# Substitutions in a minibinder against a chalcone isomerase domain-containing protein

The target was a chalcone isomerase domain-containing protein from Betaproteobacteria.

Target sequence: MKRLLMAAVLFAASAFAHAVPDVLRQSGAEWTRWGSGEMSWFGFTLYRATLWVAAARPGVDLPANVPTALQLDYRRDIARDRLVQASLDEMRRLGASDTQLQRWEGDLRRVFPDVKDGESIVGVHYPGRGASFFHRGRPNGEIADADFARLFFAIWLDPRSSQPGLRAALLERPAL

Starting binder: MEIEDLLNFDPRSKAEFLKIADIFFDNEEDVEELLRRLYRRFRERGIDSPAARRALRALKRAIREKRRARRRR

The predicted pose of the binder on its target:
């Protein structure tokens, strides 16, 4: 009885504390919480990030051929134009051409909102197809460009990430 | 970047600091909150001097100049 109660409490606590966002649950895929971390700067927490992975497999690093999602829980207000410009700057650093960035600026302004402290954005990467964006649990647009999606999610997940500690926390594979 | 780097502001450290400040501290009240936090961290490190206060005032000026230049674009 004590072992069953301990297992039930741990399982229930994990499920409630790390519940899959509704937008991912409604997709029909099975999503696994991979890792999470904070973007911290001079003692401020600027946002918390959580990586979700469809169809997790034992003994495999983050697979290139399955959907992933990045859940960003913001802890400060951020204007849309600042989010767009920061994303473009990071994608340029990661190798996007000027022509790609000129095209993608309009796409980003369409799918990004102004964000308030406590709000969330979920971006879903569909490898080879593109990305879908959600704000406060509602669809905010799609970008059907595989190169965009690859470079956008590389901002957090590429070995050249400007935030290597956050990258490491996001990629820490959960125990299976 | 360490807090002490702000006292000896090299161009790269300044640019990195101003980039993040521009994204996440986009109004006067947020800038003042940032500067109060930085001063508190100086004090925690034993740096409570006229030089630290001058560095924070210069940083405040640089943030305001960057925001003003951005709005004119």
């Amino acid at each position: 009885m004590k072992r069953l109660l301990m297992a039930a409490v741990l399982f229930a606590a994990s499920a409630f504390a790390h519940a899959v966002p509704d937008v991912l649950r409604q997709s029909g895929a099975e999503w696994t919480r991979w890792g999470s971390g904070e973007m911290s700067w001079f003692g401020f927490t600027l946002y918390r990030a959580t990586l979700w992975v469809a169809a997790a497999r034992p003994g495999v690093d983050l697979p290139a051929n399955v959907p992933t999602a990045l859940q960003l829980d913001y802890r400060r207000d951020i204007a849309r134009d600042r989010l767009v410009q920061a994303s473009l700057d990071e994608m340029r650093r990661l190798g996007a051409s000027d022509t790609q960035l000129q095209r993608w600026e309009g796409d980003l302004r369409r799918v990004f909102p102004d964000v308030k402290d406590g709000e969330s954005i979920v971006g879903v990467h569909y490898p080879g197809r593109g990305a879908s964006f959600f704000h406060r649990g509602r669809p905010n647009g799609e970008i059907a460009d595989a190169d965009f999606a690859r470079l956008f999610f590389a901002i957090w997940l590429d070995p050249r990430s400007s935030q290597p500690g956050l990258r490491a926390a996001l990629l820490e594979r959960p125990a299976l | 970047m360490e807090i002490e780097d702000l006292l000896n502001f090299d161009p790269r450290s300044k640019a990195e600091f101003l980039k993040i400040a521009d994204i996440f501290f986009d109004n006067e009240e947020d800038v003042e909150e940032l500067l109060r936090r930085l001063y508190r961290r100086f004090r925690e490190r034993g740096i409570d001097s006229p030089a630290a206060r001058r560095a924070l005032r210069a940083l405040k000026r640089a943030i305001r100049e960057k925001r003003r230049a951005r709005r004119r674009r």

All structures and effects on binding were computed rather than measured.

## Trial 1: I20→M/D22→H

In helix 2 of the starting binder, I20 lay against target M39 and W41, and D22 formed a salt bridge with target R82. With I20→M/D22→H, the binder was predicted to hold the target far less firmly. No reliable bound arrangement emerged. Replacing a rigid, branched side chain, removing a negative charge, or both may have been responsible. The starting design remained the incumbent, the best so far.

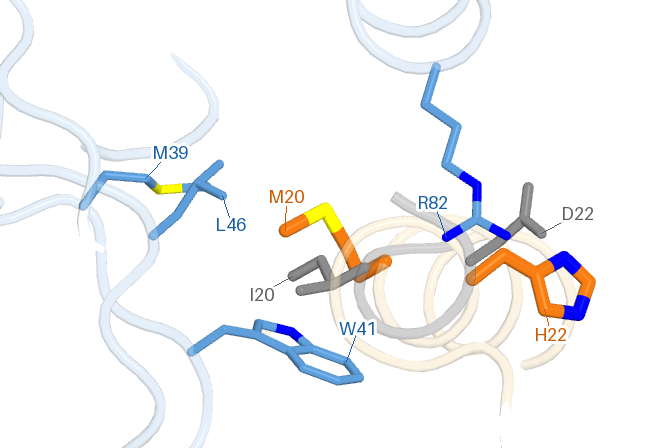
I20→M/D22→H near target M39, W41 and R82, with old side chains gray, new ones orange and target residues blue. Only one of the repeated predictions is pictured each time, with dashes for its possible hydrogen bonds; the discussion ignores those that don't recur across predictions.

## Trial 2: F24→N/R41→K

Binder F24 nestled among target L46, Y47, R76 and I78, with a backbone hydrogen bond to R76, while R41 in helix 3 touched target F42. The variant's predicted affinity was far lower than the incumbent's. Its placement was uncertain, but small, polar asparagine would probably fill the ring's largely hydrophobic site poorly. Lysine kept the charge at position 41, though its different shape may also have mattered.

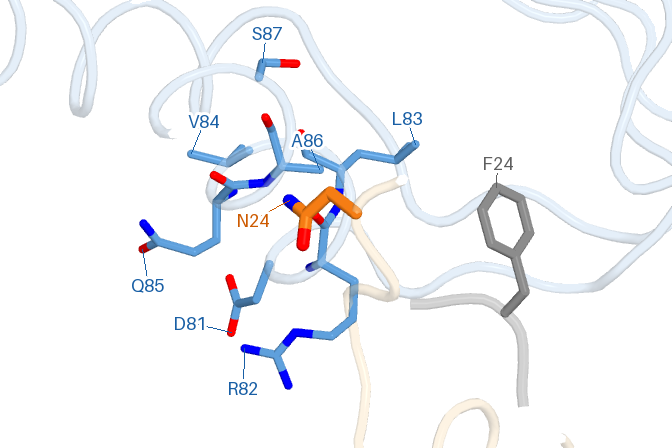
F24→N laid onto the earlier design's pose, with target residues D81 through S87.

## Trial 3: D22→M/R37→S

Binder D22 paired with target R82, and R37 in helix 3 rested on target F44 while hydrogen bonding to the backbone of G43. Provided both substitutions were present, the binder's hold was expected to tighten, and this variant became the incumbent.

M22 only grazed target R82, and S37 kept the F44 contact without the hydrogen bond. The contacts did not explain the gain, but they suggested that the two lost polar interactions were dispensable.

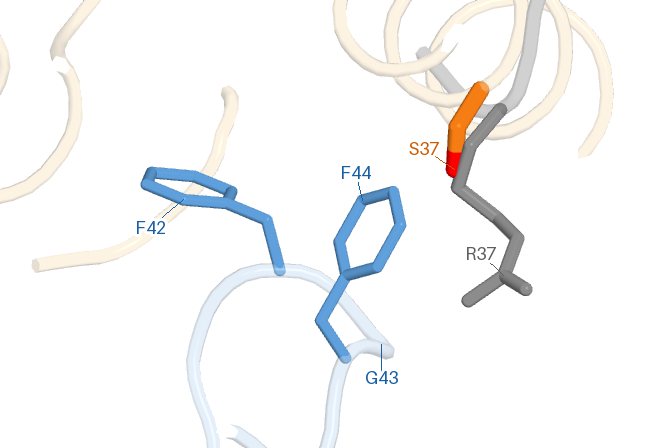
R37→S beside target F42, G43 and F44.

## Trial 4: M22→Y/R67→Q

The incumbent's M22 lightly touched target R82, whereas R67 in helix 4 had no lasting target contact. With these substitutions engineered in, the binder was modelled as a far looser partner. No dependable complex was found. A rigid ring may have fitted position 22 less readily than flexible methionine, although an indirect effect of Q67 remained possible.

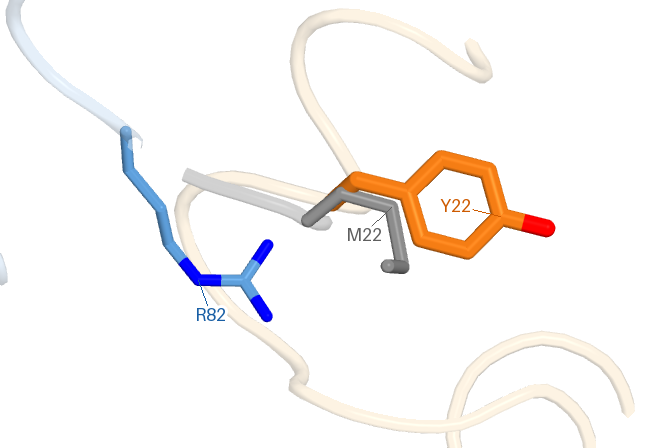
M22→Y beside target R82.

## Trial 5: M22→W/R41→L

Binder M22 brushed target R82, and R41 lay against target F42 and G43. With M22→W/R41→L, the predicted hold was far less firm than the incumbent's. The binder could not be placed reliably. Tryptophan may have been too bulky, or leucine a poor replacement for the long, charged arginine.

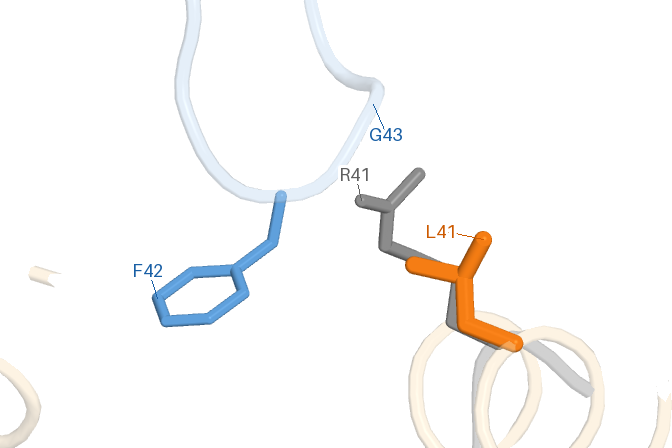
R41→L laid onto the earlier design's pose, near target F42 and G43.

## Trial 6: M1→F/R41→L

Both M1, in the binder's terminal loop, and R41 touched target F42, with R41 also reaching G43. Computed affinity for this variant was far lower than the incumbent's, and its contacts were unresolved. A second loss involving leucine cast suspicion on R41→L, although neither trial isolated it.

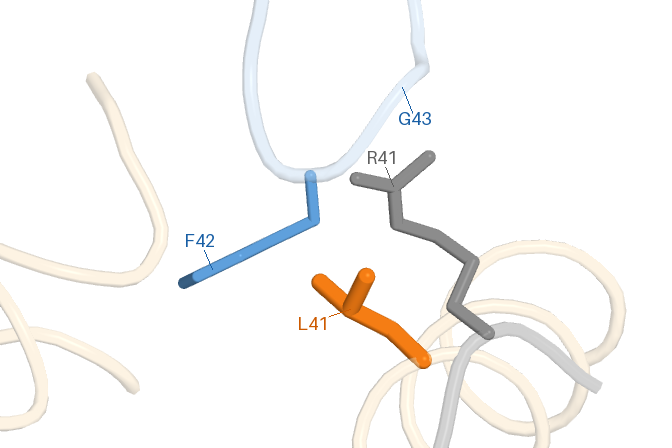
R41→L beside target F42 and G43.

## Trial 7: D30→G/R41→S

In binder helix 3, D30 formed a salt bridge with target R76, and R41 met target F42 and G43. Given these substitutions, the binder's hold was expected to loosen.

G30 scarcely reached target R76, and S41 made no persistent contact. Either loss could have mattered, as could glycine's tendency to destabilize helices. This milder setback suggested that losing the R41 contacts did not fully explain the earlier large drops.

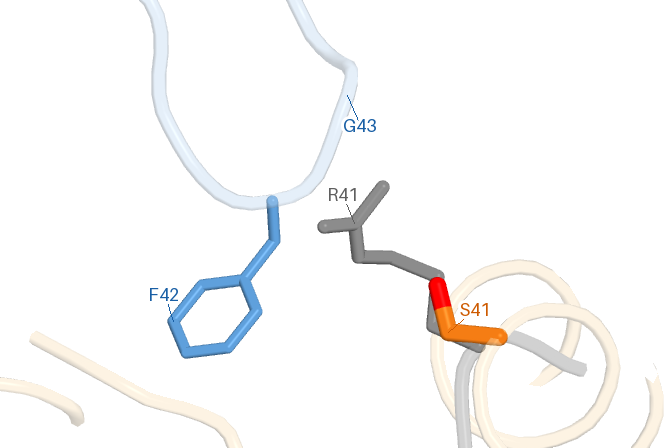
R41→S beside target F42 and G43.

## Trial 8: F25→M/D30→W

Binder loop residue F25 sat against target W41, F44, L46 and R76, and D30 paired with that same arginine. Engineering in both substitutions gave the target a far looser predicted partner.

M25 merely skimmed target R82, while W30 lay against target F44, R76 and D77. Binder F24 gained target W41 and F44 but lost Y47, and binder S37 gained target F42. Binder F17 and I23 lost target W41 and A86, respectively. Removing one ring and adding a larger one elsewhere had apparently shifted the interface into a poorer fit.

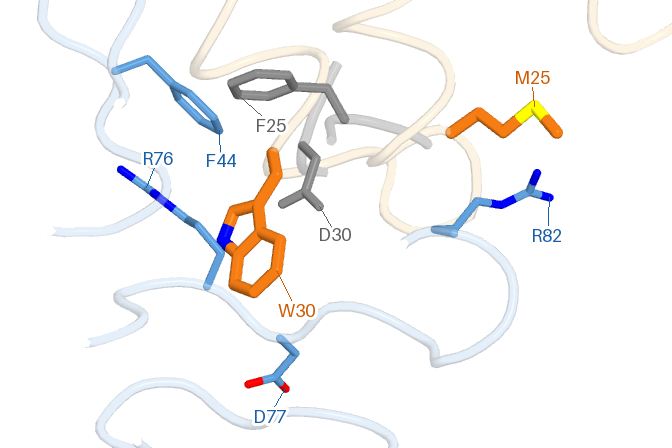
F25→M/D30→W with target F44, R76, D77 and R82, the old binder laid onto the new pose.

## Trial 9: F24→M/L34→M

Binder F24 occupied the site formed by target L46, Y47, R76 and I78, and L34 in helix 3 touched target W41 and F44. With both methionines, the binder was predicted to grip far less firmly. No trustworthy arrangement resulted. Since both positions stayed hydrophobic, shape probably mattered at one or both.

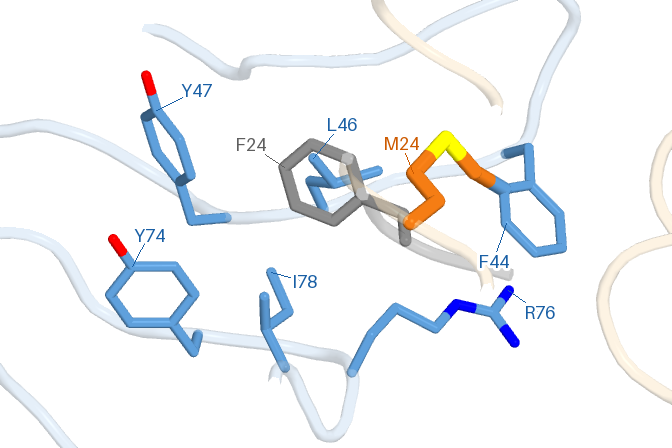
F24→M among target L46, Y47, R76 and I78.

## Trial 10: I23→Q/E33→P

Binder I23 in helix 2 touched target A86, while E33 in helix 3 lay on target F44 and formed a salt bridge with R76. This variant's modelled affinity fell far below the incumbent's, and its position on the target was unclear. Proline removed a charge and may have distorted the helix, while glutamine brought a polar group to a nonpolar contact.

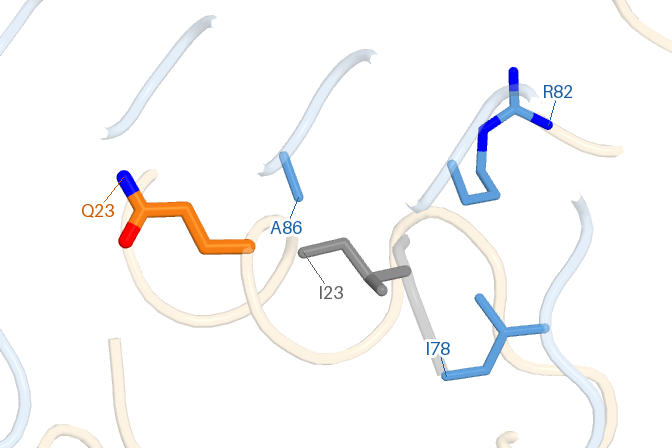
I23→Q laid onto the earlier design's pose, near target I78, R82 and A86.

## Trial 11: I23→V/A58→R

Binder I23 rested on target A86, and A58 in helix 4 had no regular target contact. Provided I23→V/A58→R was present, the hold was predicted to tighten. The variant became the incumbent, retaining M22 and S37.

V23 made only glancing contacts with target I78, R82 and A86, and R58 made no steady ones, leaving the gain unexplained. Smaller, still nonpolar valine may have eased the fit, or arginine may have acted through the binder's fold or charge.

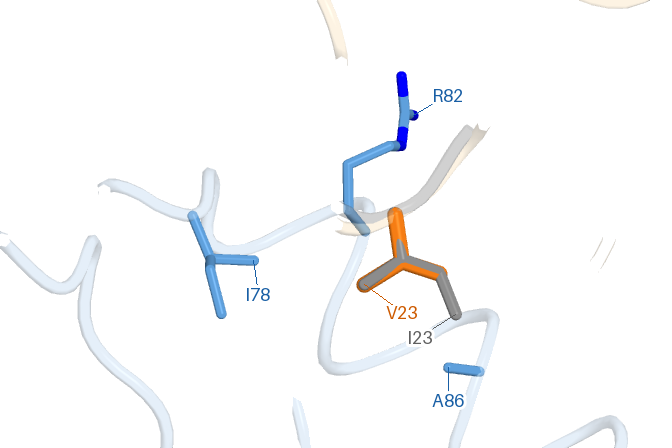
I23→V near target I78, R82 and A86.

## Trial 12: D26→G/R45→D

In the incumbent, loop residue D26 lay against target R82 in a salt bridge, while R45 in helix 3 lacked a stable target contact. Once these substitutions were introduced, the binder was computed to be a far looser partner. Its docking was uncertain. Glycine removed the charge pair and may have slackened the loop following F24 and F25, though the charge reversal at position 45 could also have contributed.

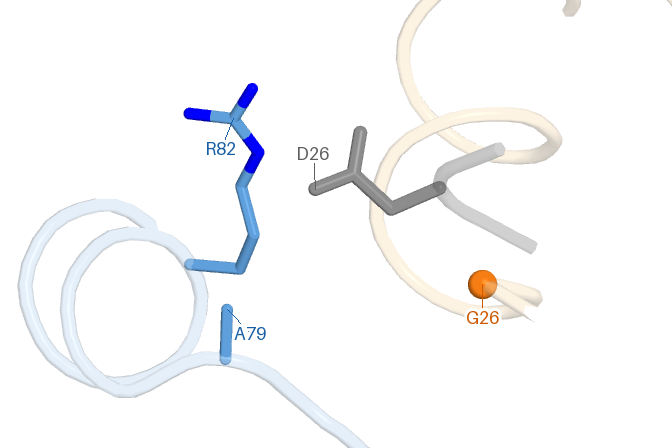
D26→G near target A79 and R82.

## Trial 13: M22→Y/F24→N

Binder M22 just reached target R82, whereas F24 engaged target L46, Y47, R76 and I78. With M22→Y/F24→N, the modelled binder held the target far less firmly and had no convincing placement. Both substitutions had already accompanied large losses. Removing the well-embedded F24 ring seemed the likelier cause, but their effects could not be separated.

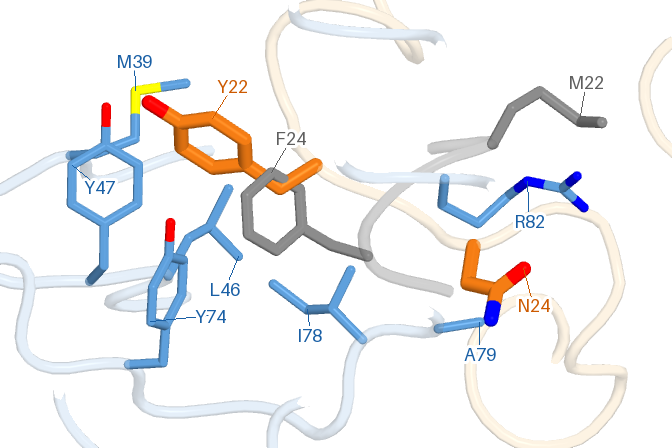
M22→Y/F24→N laid onto the earlier design's pose, with target L46, Y47, I78 and R82.

## Trial 14: K19→I/E44→L

Binder K19 in helix 2 formed a salt bridge with target E90, close to the like-charged R93. Binder E44 in helix 3 had no consistent target contact. Predicted affinity for the variant was far lower than for the incumbent, with no well-defined complex. Losing the bridge may have outweighed any relief from repulsion, although L44 might also have disturbed the binder.

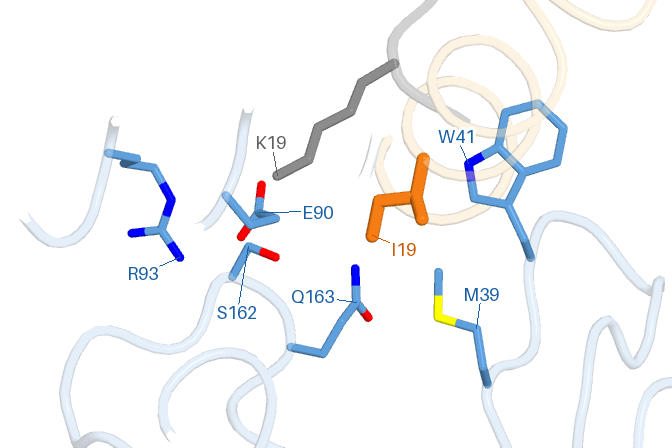
K19→I laid onto the earlier design's pose, with target M39, W41, E90 and R93.

## Trial 15: M22→W/F25→R

Binder M22 had slight contact with target R82, and F25 pressed against target W41, F44, L46 and R76. With both substitutions present, the hold was expected to loosen greatly. New contacts could not be assigned. Arginine would plausibly clash in character with a hydrophobic patch bordered by positive R76, and tryptophan may have crowded position 22.

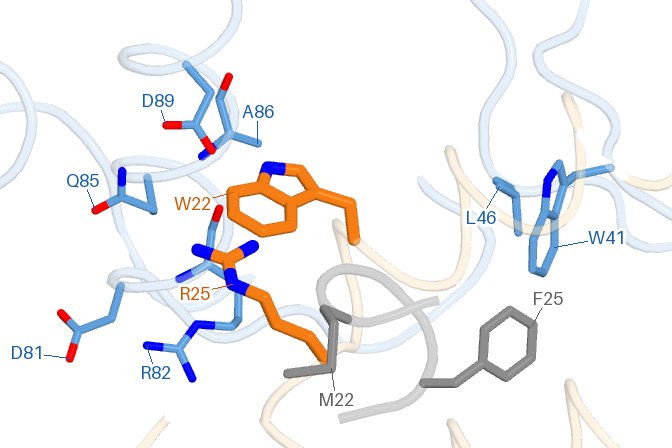
M22→W/F25→R laid onto the earlier design's pose, with target W41, L46, R82 and A86.

## The final design

The best design came from trial 11 and carried D22→M/I23→V/R37→S/A58→R. It was predicted to bind far better than the starting design, with a confidently modelled interface.

Final binder: MEIEDLLNFDPRSKAEFLKIAMVFFDNEEDVEELLRSLYRRFRERGIDSPAARRALRRLKRAIREKRRARRRR

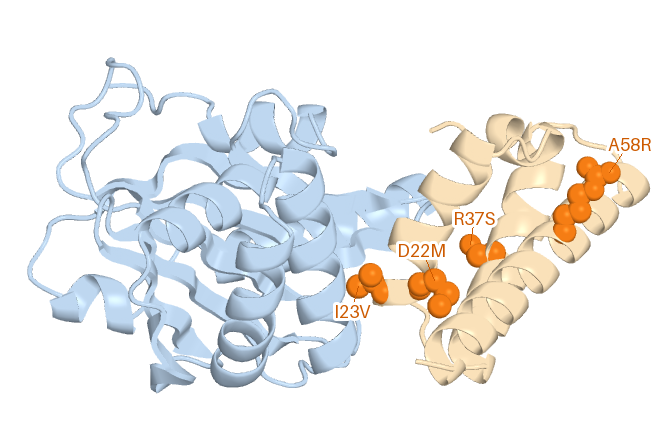
The final complex, with the target pale blue, the binder pale orange and side chains that differ from the start as orange spheres.

## What the predictions favored

Because substitutions came in pairs, preferences at single positions remained inferences. The predictions favored phenylalanines at binder positions 24 and 25, covering target W41, F44, L46, Y47 and I78. Hydrophobic binder residues F17, I20 and L34 added contacts to target W41, while binder M1, I3, L6, L38 and the long side chain of R41 gathered around target F42.

Around this core, they favored complementary charges: binder K19 opposite target E90, binder D26 opposite target R82, and binder D30 and E33 opposite target R76. Not every polar interaction was needed, since the gains came from methionine at 22 together with serine at 37, and valine at 23 together with arginine at 58.

The predictions argued against replacing either central phenylalanine or binder R41, removing the retained salt bridges, placing rings at position 22 or a polar side chain at 23, and introducing glycine or proline into helix 3.